This site poses a mixed chemical problem: a binder must cover exposed aliphatic and aromatic side chains while satisfying the charges and bare backbone groups between them. The target was the anaerobic ribonucleoside-triphosphate reductase activating protein from a Pseudobdellovibrionaceae bacterium, and the design was a helical minibinder of 87 residues. All complexes were modeled, so every structure and outcome here is a prediction rather than a measurement.

Target sequence: MRYSDIKIVLQEVPTEISLAFFITGCPLRCPGCHSVREWNGSIGSELSDKVLENFLQKYQIYISCVLFLGGEWYNETLVKHLKKIKELGFKTALYTGLNKKDVPIEILKNLDYLKYGSYQQQLGGLSSSMTNQNLINVHTNESLNKYFLQGGFDDSAERSANQ

Starting binder: GLEEKEKELEKVLKEAAKKAGFKDEEDYNLALKKAKNIFKMIINGEMNLEEFKEIIEEAKKEFNSKRTRIKISIYEAALEALKELGF

In silico complex, binder last:
């Protein structure tokens, strides 16, 4: 398992502050994908157990969640990392292009949050009301898509303010 | 100390939230908590202002709904407040 980038992300899991790993080697290669660079599994650095522990130790007082952007194609390695992250007291999240039914059970058992559904340019991502993608709390099956669309106030007033 | 600087940041963020038109208390509290954690990273040397700016710019590209833009405006206000504090 290799990663091309690491970022602190504030929106991808709306209820958490997350350390995100951009995993390389995605086999889906969706048209219009924003992560085309990451399709090449040869790029990036190895995400070993020690590398993972070092990043978590660095960020432990600042973050609450670890997000994998991809990596389910390394099933056994991803499960091992998710278990370690949970043991260290962090929440776990995965962004995948798979449908929910196609996510391996051992991965699901070790996730707190899952975004599933392939990117389809005509439907847009999580900020689109038309999206085929869904971000869920795995324990409750509650959709978190609402955090990306509307915040419980009048869109008419907001639209007028932004004209 | 650090708590005093956090209180100054919180005051600036509350004023920015009033201008941005936050009506959802959960959104405000989450954005404030995240901005405080970013502030701690910057004062501890684990992040610099240019890295924070990049986080904001990527969020604006990926999340362009009205709800997410309002939340991002808090991070933009935090960035400006940190610049004024000399970070």
């Amino acid at each position: 398992m290799r990663y091309s980038d690491i970022k602190i992300v504030l929106q991808e899991v709306p209820t958490e502050i997350s350390l995100a790993f951009f995993i390389t080697g995605c086999p889906l290669r969706c048209p219009g994908c924003h992560s085309v660079r990451e399709w090449n599994g040869s790029i990036g650095s190895e995400l070993s157990d020690k590398v993972l522990e070092n990043f978590l130790q660095k960020y432990q007082i600042y973050i609450s969640c670890v997000l994998f952007l991809g990596g389910e194609w390394y099933n056994e390695t991803l499960v091992k990392h998710l278990k370690k992250i949970k043991e260290l007291g962090f929440k776990t999240a995965l962004y995948t292009g798979l449908n929910k039914k196609d996510v391996p059970i051992e991965i699901l058992k070790n996730l707190d949050y899952l975004k599933y559904g392939s990117y389809q340019q005509q439907l847009g991502g999580l900020s689109s009301s038309m999206t085929n993608q869904n971000l869920i709390n795995v324990h409750t099956n509650e959709s978190l898509n609402k955090y990306f669309l509307q915040g419980g106030f009048d869109d008419s007033a907001e639209r007028s303010a932004n004209q | 100390g650090l708590e005093e600087k956090e209180k100054e940041l919180e005051k600036v963020l509350k004023e920015a939230a009033k201008k941005a038109g936050f009506k959802d208390e959960e959104d405000y509290n989450l954005a404030l908590k995240k901005a405080k954690n970013i502030f701690k990273m910057i004062i501890n040397g684990e992040m610099n202002l240019e890295e924070f700016k990049e986080i904001i710019e990527e969020a604006k590209k990926e999340f362009n709904s009205k709800r997410t833009r309002i939340k991002i405006s808090i991070y933009e206000a935090a960035l400006e407040a940190l610049k004024e504090l000399g970070f």

## Trial 1: A59I

Ala59, on the binder's third helix, only grazed target Gln11. The A59I form was predicted to grip the target more tightly and became the current lead. Isoleucine reached both Leu10 and Gln11 of the target, probably filling space that alanine had left empty.

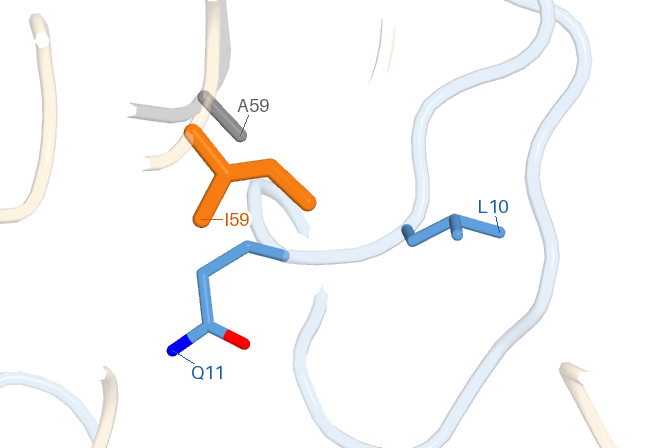
A59I beside target Leu10 and Gln11, with the old side chain gray, the new one orange and target residues blue. Only one of the repeated predictions is pictured each time, with dashes for its possible hydrogen bonds; a bond that most other predictions lack is treated as absent in the text.

## Trial 2: E46V/N64H

Binder loop residue Glu46 lay against target Tyr62 and formed a salt bridge with target Lys58, while Asn64, in another loop, brushed target Ser127. The model suggested that E46V/N64H raised affinity, and both mutations were carried forward. Val46 gave up the salt bridge but touched target Lys58, Tyr59 and Tyr62, and His64 stayed peripheral. Nonpolar cover for the tyrosines may have helped, though the mutations were not separated.

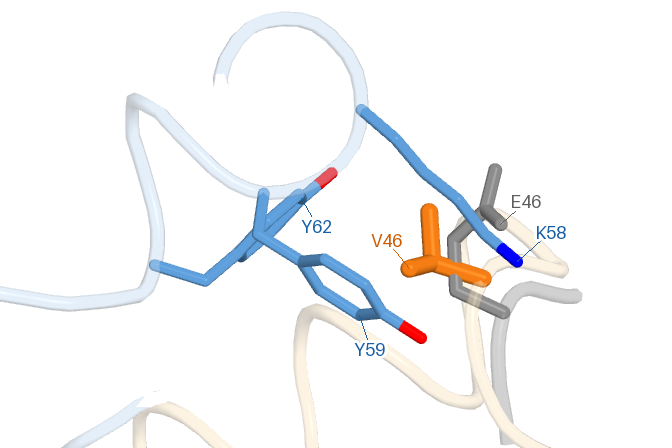
E46V with target Lys58, Tyr59 and Tyr62.

## Trial 3: F63Y

Binder loop residue Phe63 rested on target Gln11, Glu12 and Phe148. The binder bearing F63Y was predicted to engage about as tightly as the current lead, which stood. Tyrosine retained the contacts with Gln11 and Phe148, and its hydroxyl apparently added nothing.

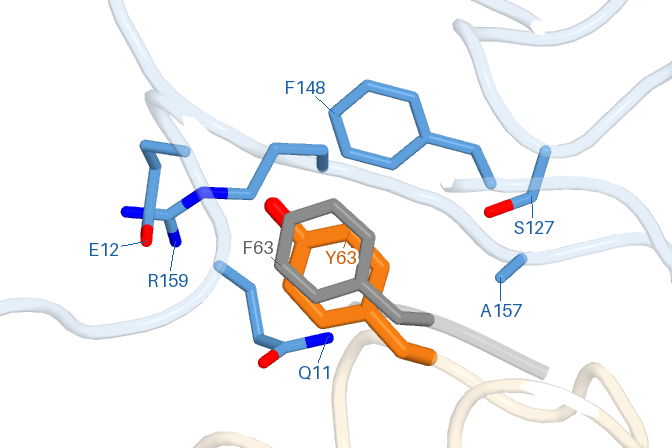
F63Y near target Gln11, Glu12 and Phe148.

## Trial 4: V46F/E62T

Binder Val46 touched target Lys58, Tyr59 and Tyr62, while Glu62, on the third helix, skimmed target His34 and Ser127. Against the current lead, V46F/E62T was predicted to be worse and was dropped. Phe46 missed Tyr59, Thr62 only brushed Ser127, and binder Ile59 lost target Leu10. The ring may have fitted poorly, but either mutation could have been responsible.

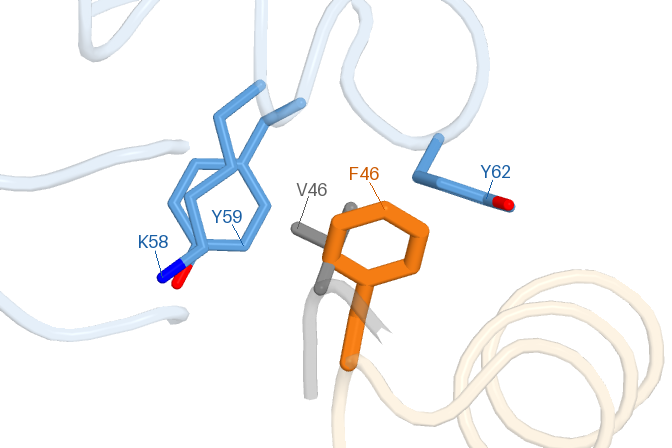
V46F with target Lys58, Tyr59 and Tyr62.

## Trial 5: H64M

Binder His64 made only glancing contact with target Ser127. For the H64M variant, predicted binding strength held steady, and histidine stayed. Methionine was equally remote, suggesting that this side chain contributed little.

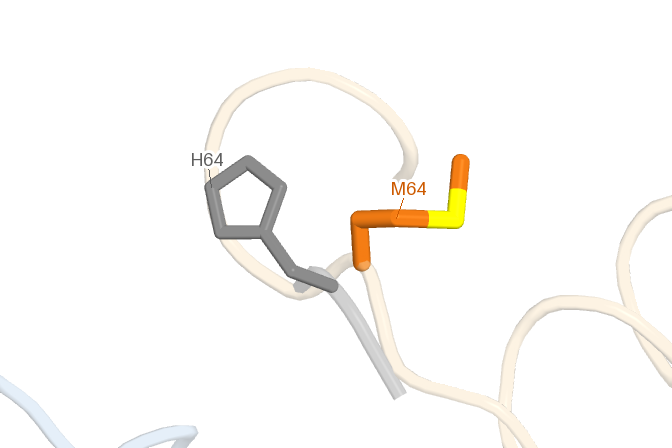
H64M, with no target residue close enough to be drawn.

## Trial 6: F63I/K71H

Binder Phe63 met target Gln11, Glu12 and Phe148, and Lys71, on the fourth helix, lightly touched target Gln11 and Tyr147. The F63I/K71H variant showed essentially unchanged binding in the model and was not adopted. Ile63 still reached Gln11 and Phe148, so an aromatic ring seemed dispensable, and His71 only grazed Gln11.

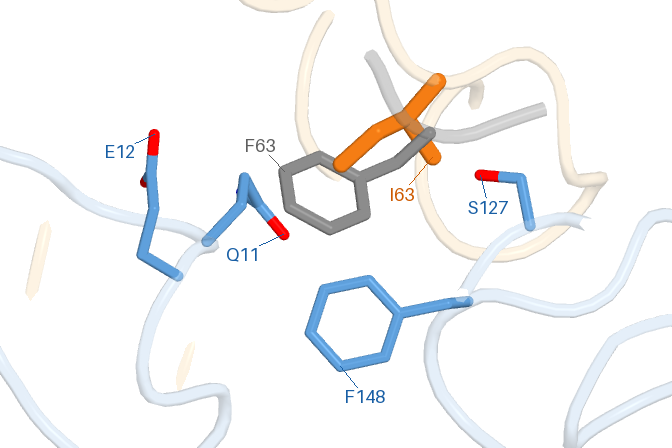
F63I near target Gln11, Glu12 and Phe148.

## Trial 7: K40Y

Lys40, on the binder's second helix, leaned against target Tyr62. The K40Y form was predicted to grip about as tightly, leaving the current lead in place. Tyrosine made the same contact, so a ring apparently served no better than lysine's hydrocarbon stem.

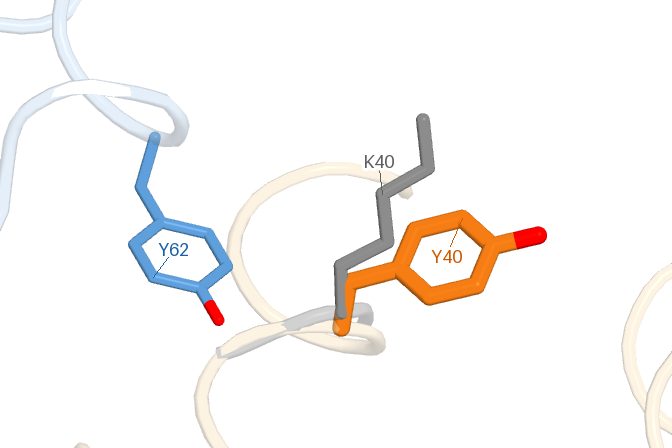
K40Y beside target Tyr62.

## Trial 8: K34M

Lys34, on the binder's second helix, hydrogen-bonded to the backbone of target Leu10, Pro14 and Glu16 and lay against Leu10 and Ile17. The model suggested that K34M lowered affinity, and it was discarded. Methionine touched Leu10, Glu16 and Ile17 but made none of those hydrogen bonds. It probably left backbone carbonyls without the donor that lysine's ammonium group had supplied.

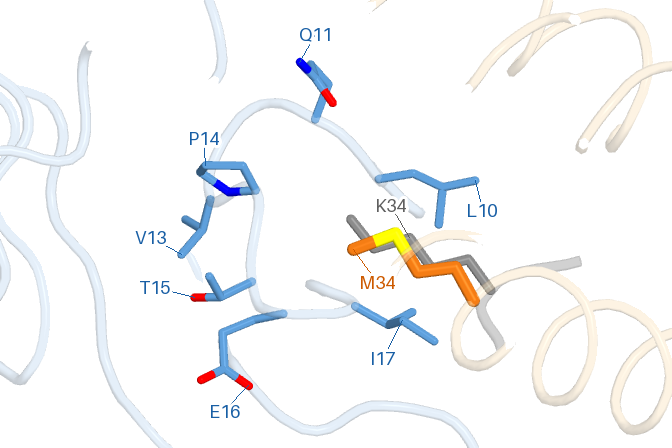
K34M against the target stretch from Leu10 to Ile17.

## Trial 9: K34L

This mutation replaced the same binder lysine, with its bonds to the target backbone. The binder bearing K34L was predicted to engage far less tightly than the current lead and was rejected. Leucine reached only target Ile17. Like methionine it could not donate side-chain hydrogen bonds, and its shorter, branched shape also missed target Leu10, which may explain the larger loss.

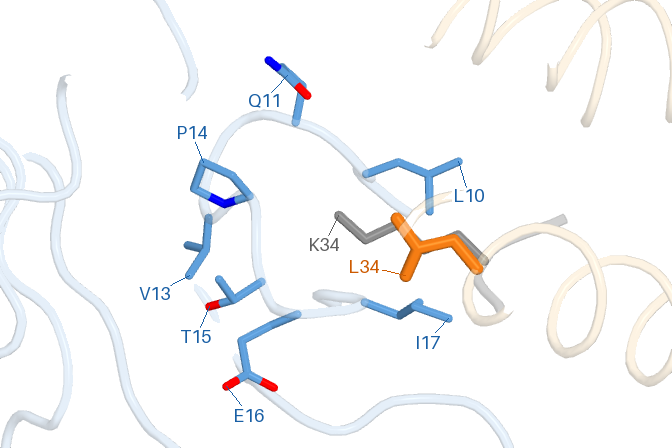
K34L against the target stretch from Leu10 to Ile17.

## Trial 10: F63Y/R67F

Binder Phe63 contacted target Gln11, Glu12 and Phe148. Arg67, on the fourth helix, hydrogen-bonded to the backbone of target Lys146 and rested on Tyr147. The prediction placed F63Y/R67F below the current lead, which was retained. Tyr63 kept only Gln11, and Phe67 shifted to target Gln150, Gly151 and Phe153. Since F63Y alone had been neutral, losing the arginine was the likelier cause.

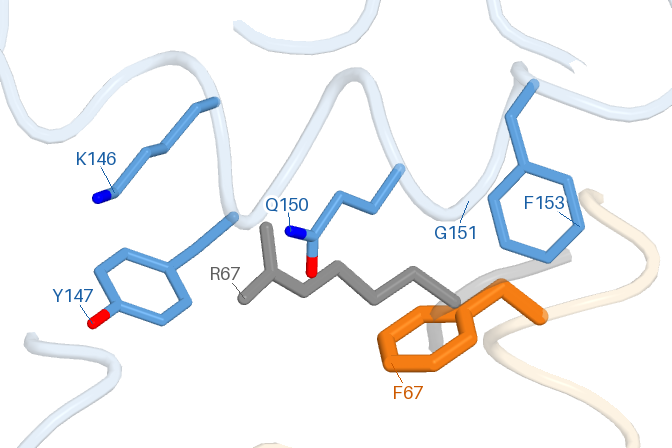
R67F among target Lys146, Tyr147, Gln150, Gly151 and Phe153.

## Trial 11: I38V

Ile38, on the binder's second helix, sat against target Leu10. Predicted binding strength persisted in the I38V variant, and isoleucine stayed. Valine still reached Leu10, so the extra carbon seemed unnecessary.

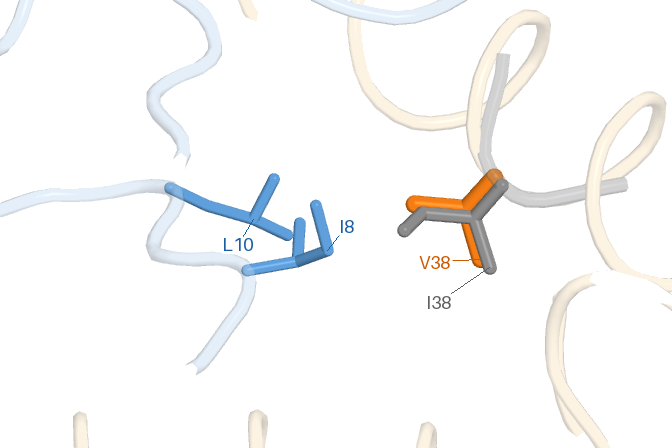
I38V near target Ile8 and Leu10.

## Trial 12: E58K

Glu58, on the binder's third helix, formed a salt bridge with target Lys7. The E58K variant showed about the same modeled binding and was not kept. Lysine paired with target Glu12 instead, and one ion pair plausibly compensated for the other.

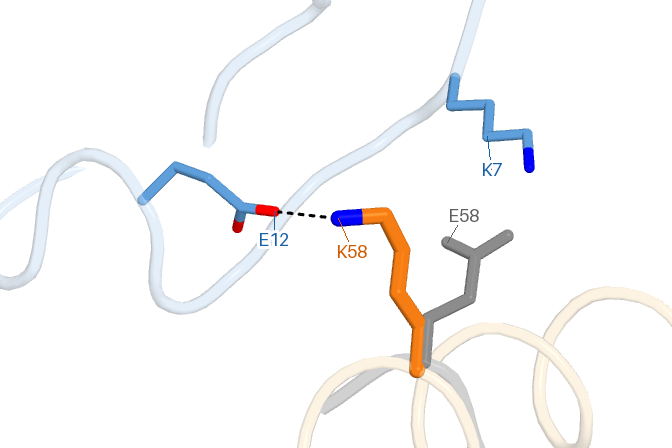
E58K with target Lys7 and Glu12.

## Trial 13: K33W

Lys33, on the binder's second helix, scarcely reached target Ile17. The K33W form was predicted to grip more tightly and became the current lead. Tryptophan spread across target Glu16, Ile17 and Ser64. The surface buried by its broad ring probably outweighed the loss of a hydrogen bond from binder Asn37 to the backbone of target Tyr62.

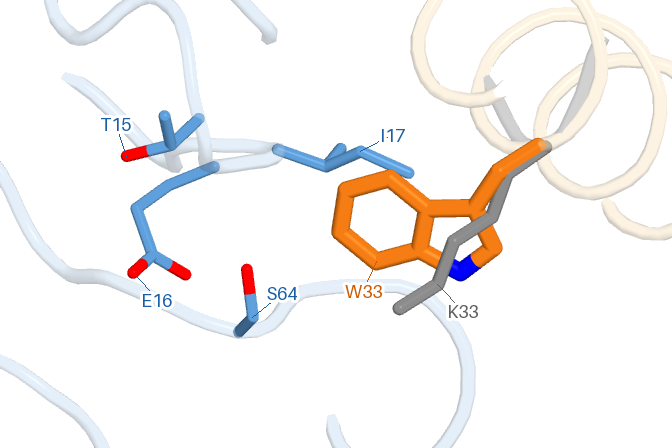
K33W with target Thr15, Glu16, Ile17 and Ser64.

## Trial 14: I55E/R67F

Ile55, on the binder's third helix, covered target Ile8 and Leu10, while Arg67 held target Lys146 and Tyr147. The model suggested that I55E/R67F reduced affinity, and the pair was dropped. Glu55 touched target Val9 and Leu10 and bonded to the latter's backbone, but sat near the like-charged Glu12. Phe67 touched only target Asp154. Either charge repulsion or the missing arginine could have hurt.

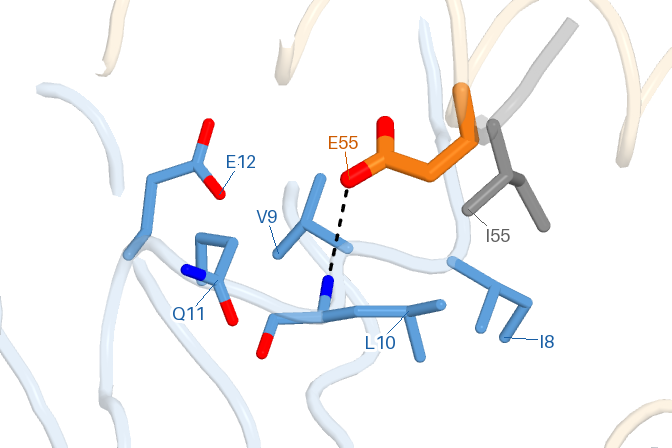
I55E near target Ile8, Val9, Leu10 and Glu12.

## Trial 15: I38T/F63Y

Binder Ile38 touched target Leu10, and Phe63 touched target Gln11, Glu12 and Phe148. The binder bearing I38T/F63Y was predicted to engage about as tightly as the current lead, which stood. Tyr63 kept Gln11 and Phe148, while Thr38 and binder Ile59 both loosened their hold on Leu10. The contacts did not explain why this cost so little.

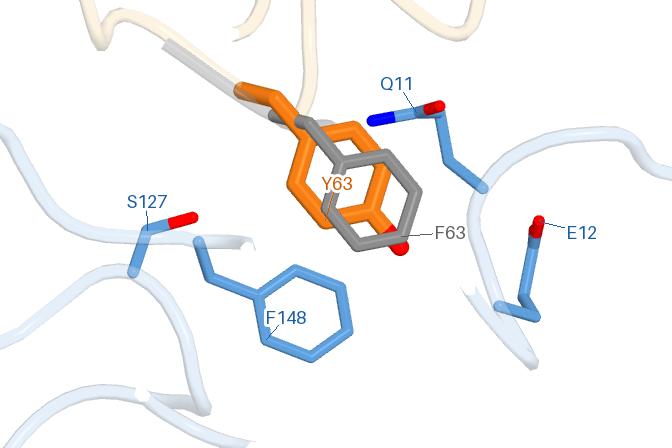
F63Y near target Gln11, Glu12 and Phe148.

## Trial 16: L30I/R67F

Leu30, on the binder's second helix, rested on target Thr15, and Arg67 met target Lys146 and Tyr147. L30I/R67F was computed to be worse than the current lead and was set aside. Ile30 only skimmed target Pro14 and Thr15. Phe67 kept Tyr147 but lacked the backbone hydrogen bond, so both mutations had a plausible cost.

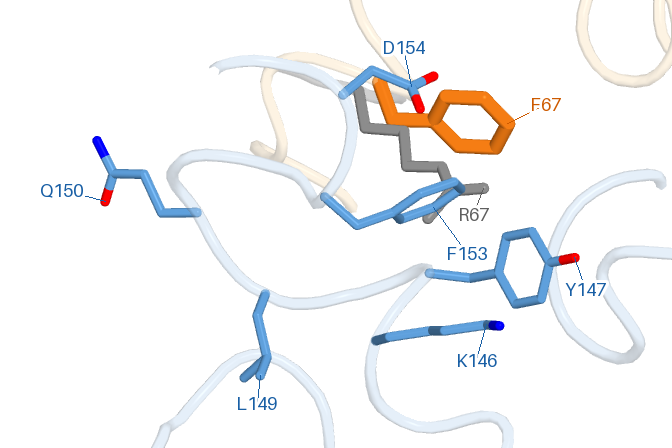
R67F near target Lys146, Tyr147 and Gln150.

## Trial 17: R67F

Here binder Arg67, bonded to the backbone of target Lys146 and lying against Tyr147, was replaced alone. For the R67F variant, predicted binding strength fell, and arginine stayed. Phenylalanine touched only target Phe153. Binder Glu26 also lost its hydrogen bond to target Tyr147, and binder Ser65 its bond to the backbone of target Phe148. Arginine therefore appeared to support a polar network, and its loss could have accounted for the declines in all the pairs containing R67F.

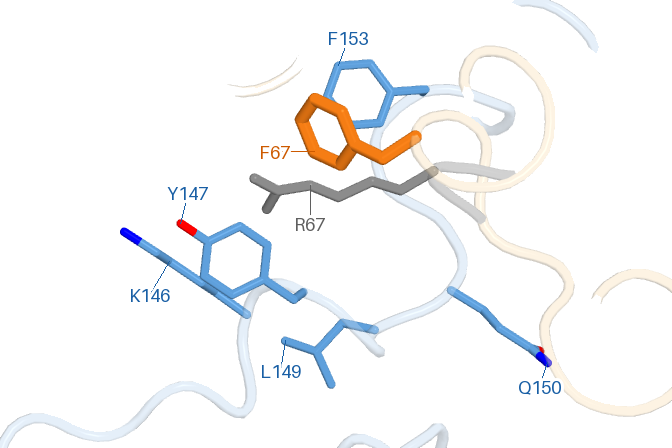
R67F near target Lys146, Tyr147 and Phe153.

## What the predictions favor

The best design came from trial 13 and carried K33W/E46V/A59I/N64H. It was predicted to bind far better than the starting binder, with a confidently modeled interface.

Final binder: GLEEKEKELEKVLKEAAKKAGFKDEEDYNLALWKAKNIFKMIINGVMNLEEFKEIIEEIKKEFHSKRTRIKISIYEAALEALKELGF

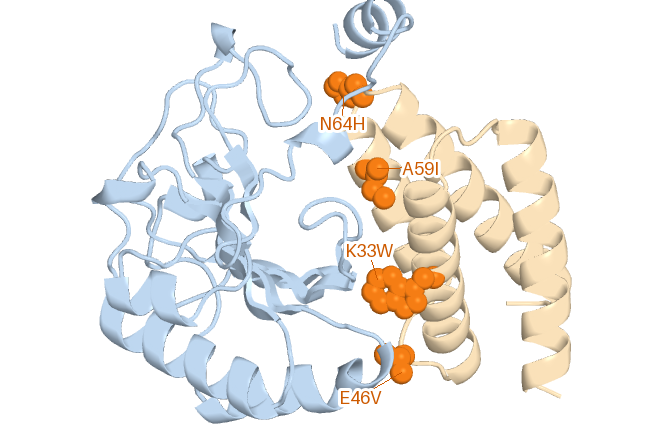
The final complex, with the target pale blue, the binder pale orange and side chains that differ from the start as orange spheres.

The predictions favor hydrogen-bond donors facing the target's exposed backbone: binder Lys34 for Leu10, Pro14 and Glu16, and binder Arg67 for Lys146. Around these anchors they favor fuller nonpolar contact, with isoleucine at binder position 59 against target Leu10 and Gln11, and tryptophan at 33 over target Glu16, Ile17 and Ser64. A compact hydrophobic residue at binder position 46 appears to suit target Tyr59 and Tyr62, although that evidence came from paired mutations.

Binder positions 38, 40, 58, 63 and 64 tolerated the substitutions tried, with no predicted gain. The clearest thing to avoid is exchanging Lys34 or Arg67 for a hydrophobic side chain. Phenylalanine at binder position 46, glutamate at 55, isoleucine at 30 and threonine at 62 occurred only in pairs predicted to bind more weakly, so their individual effects remain unresolved.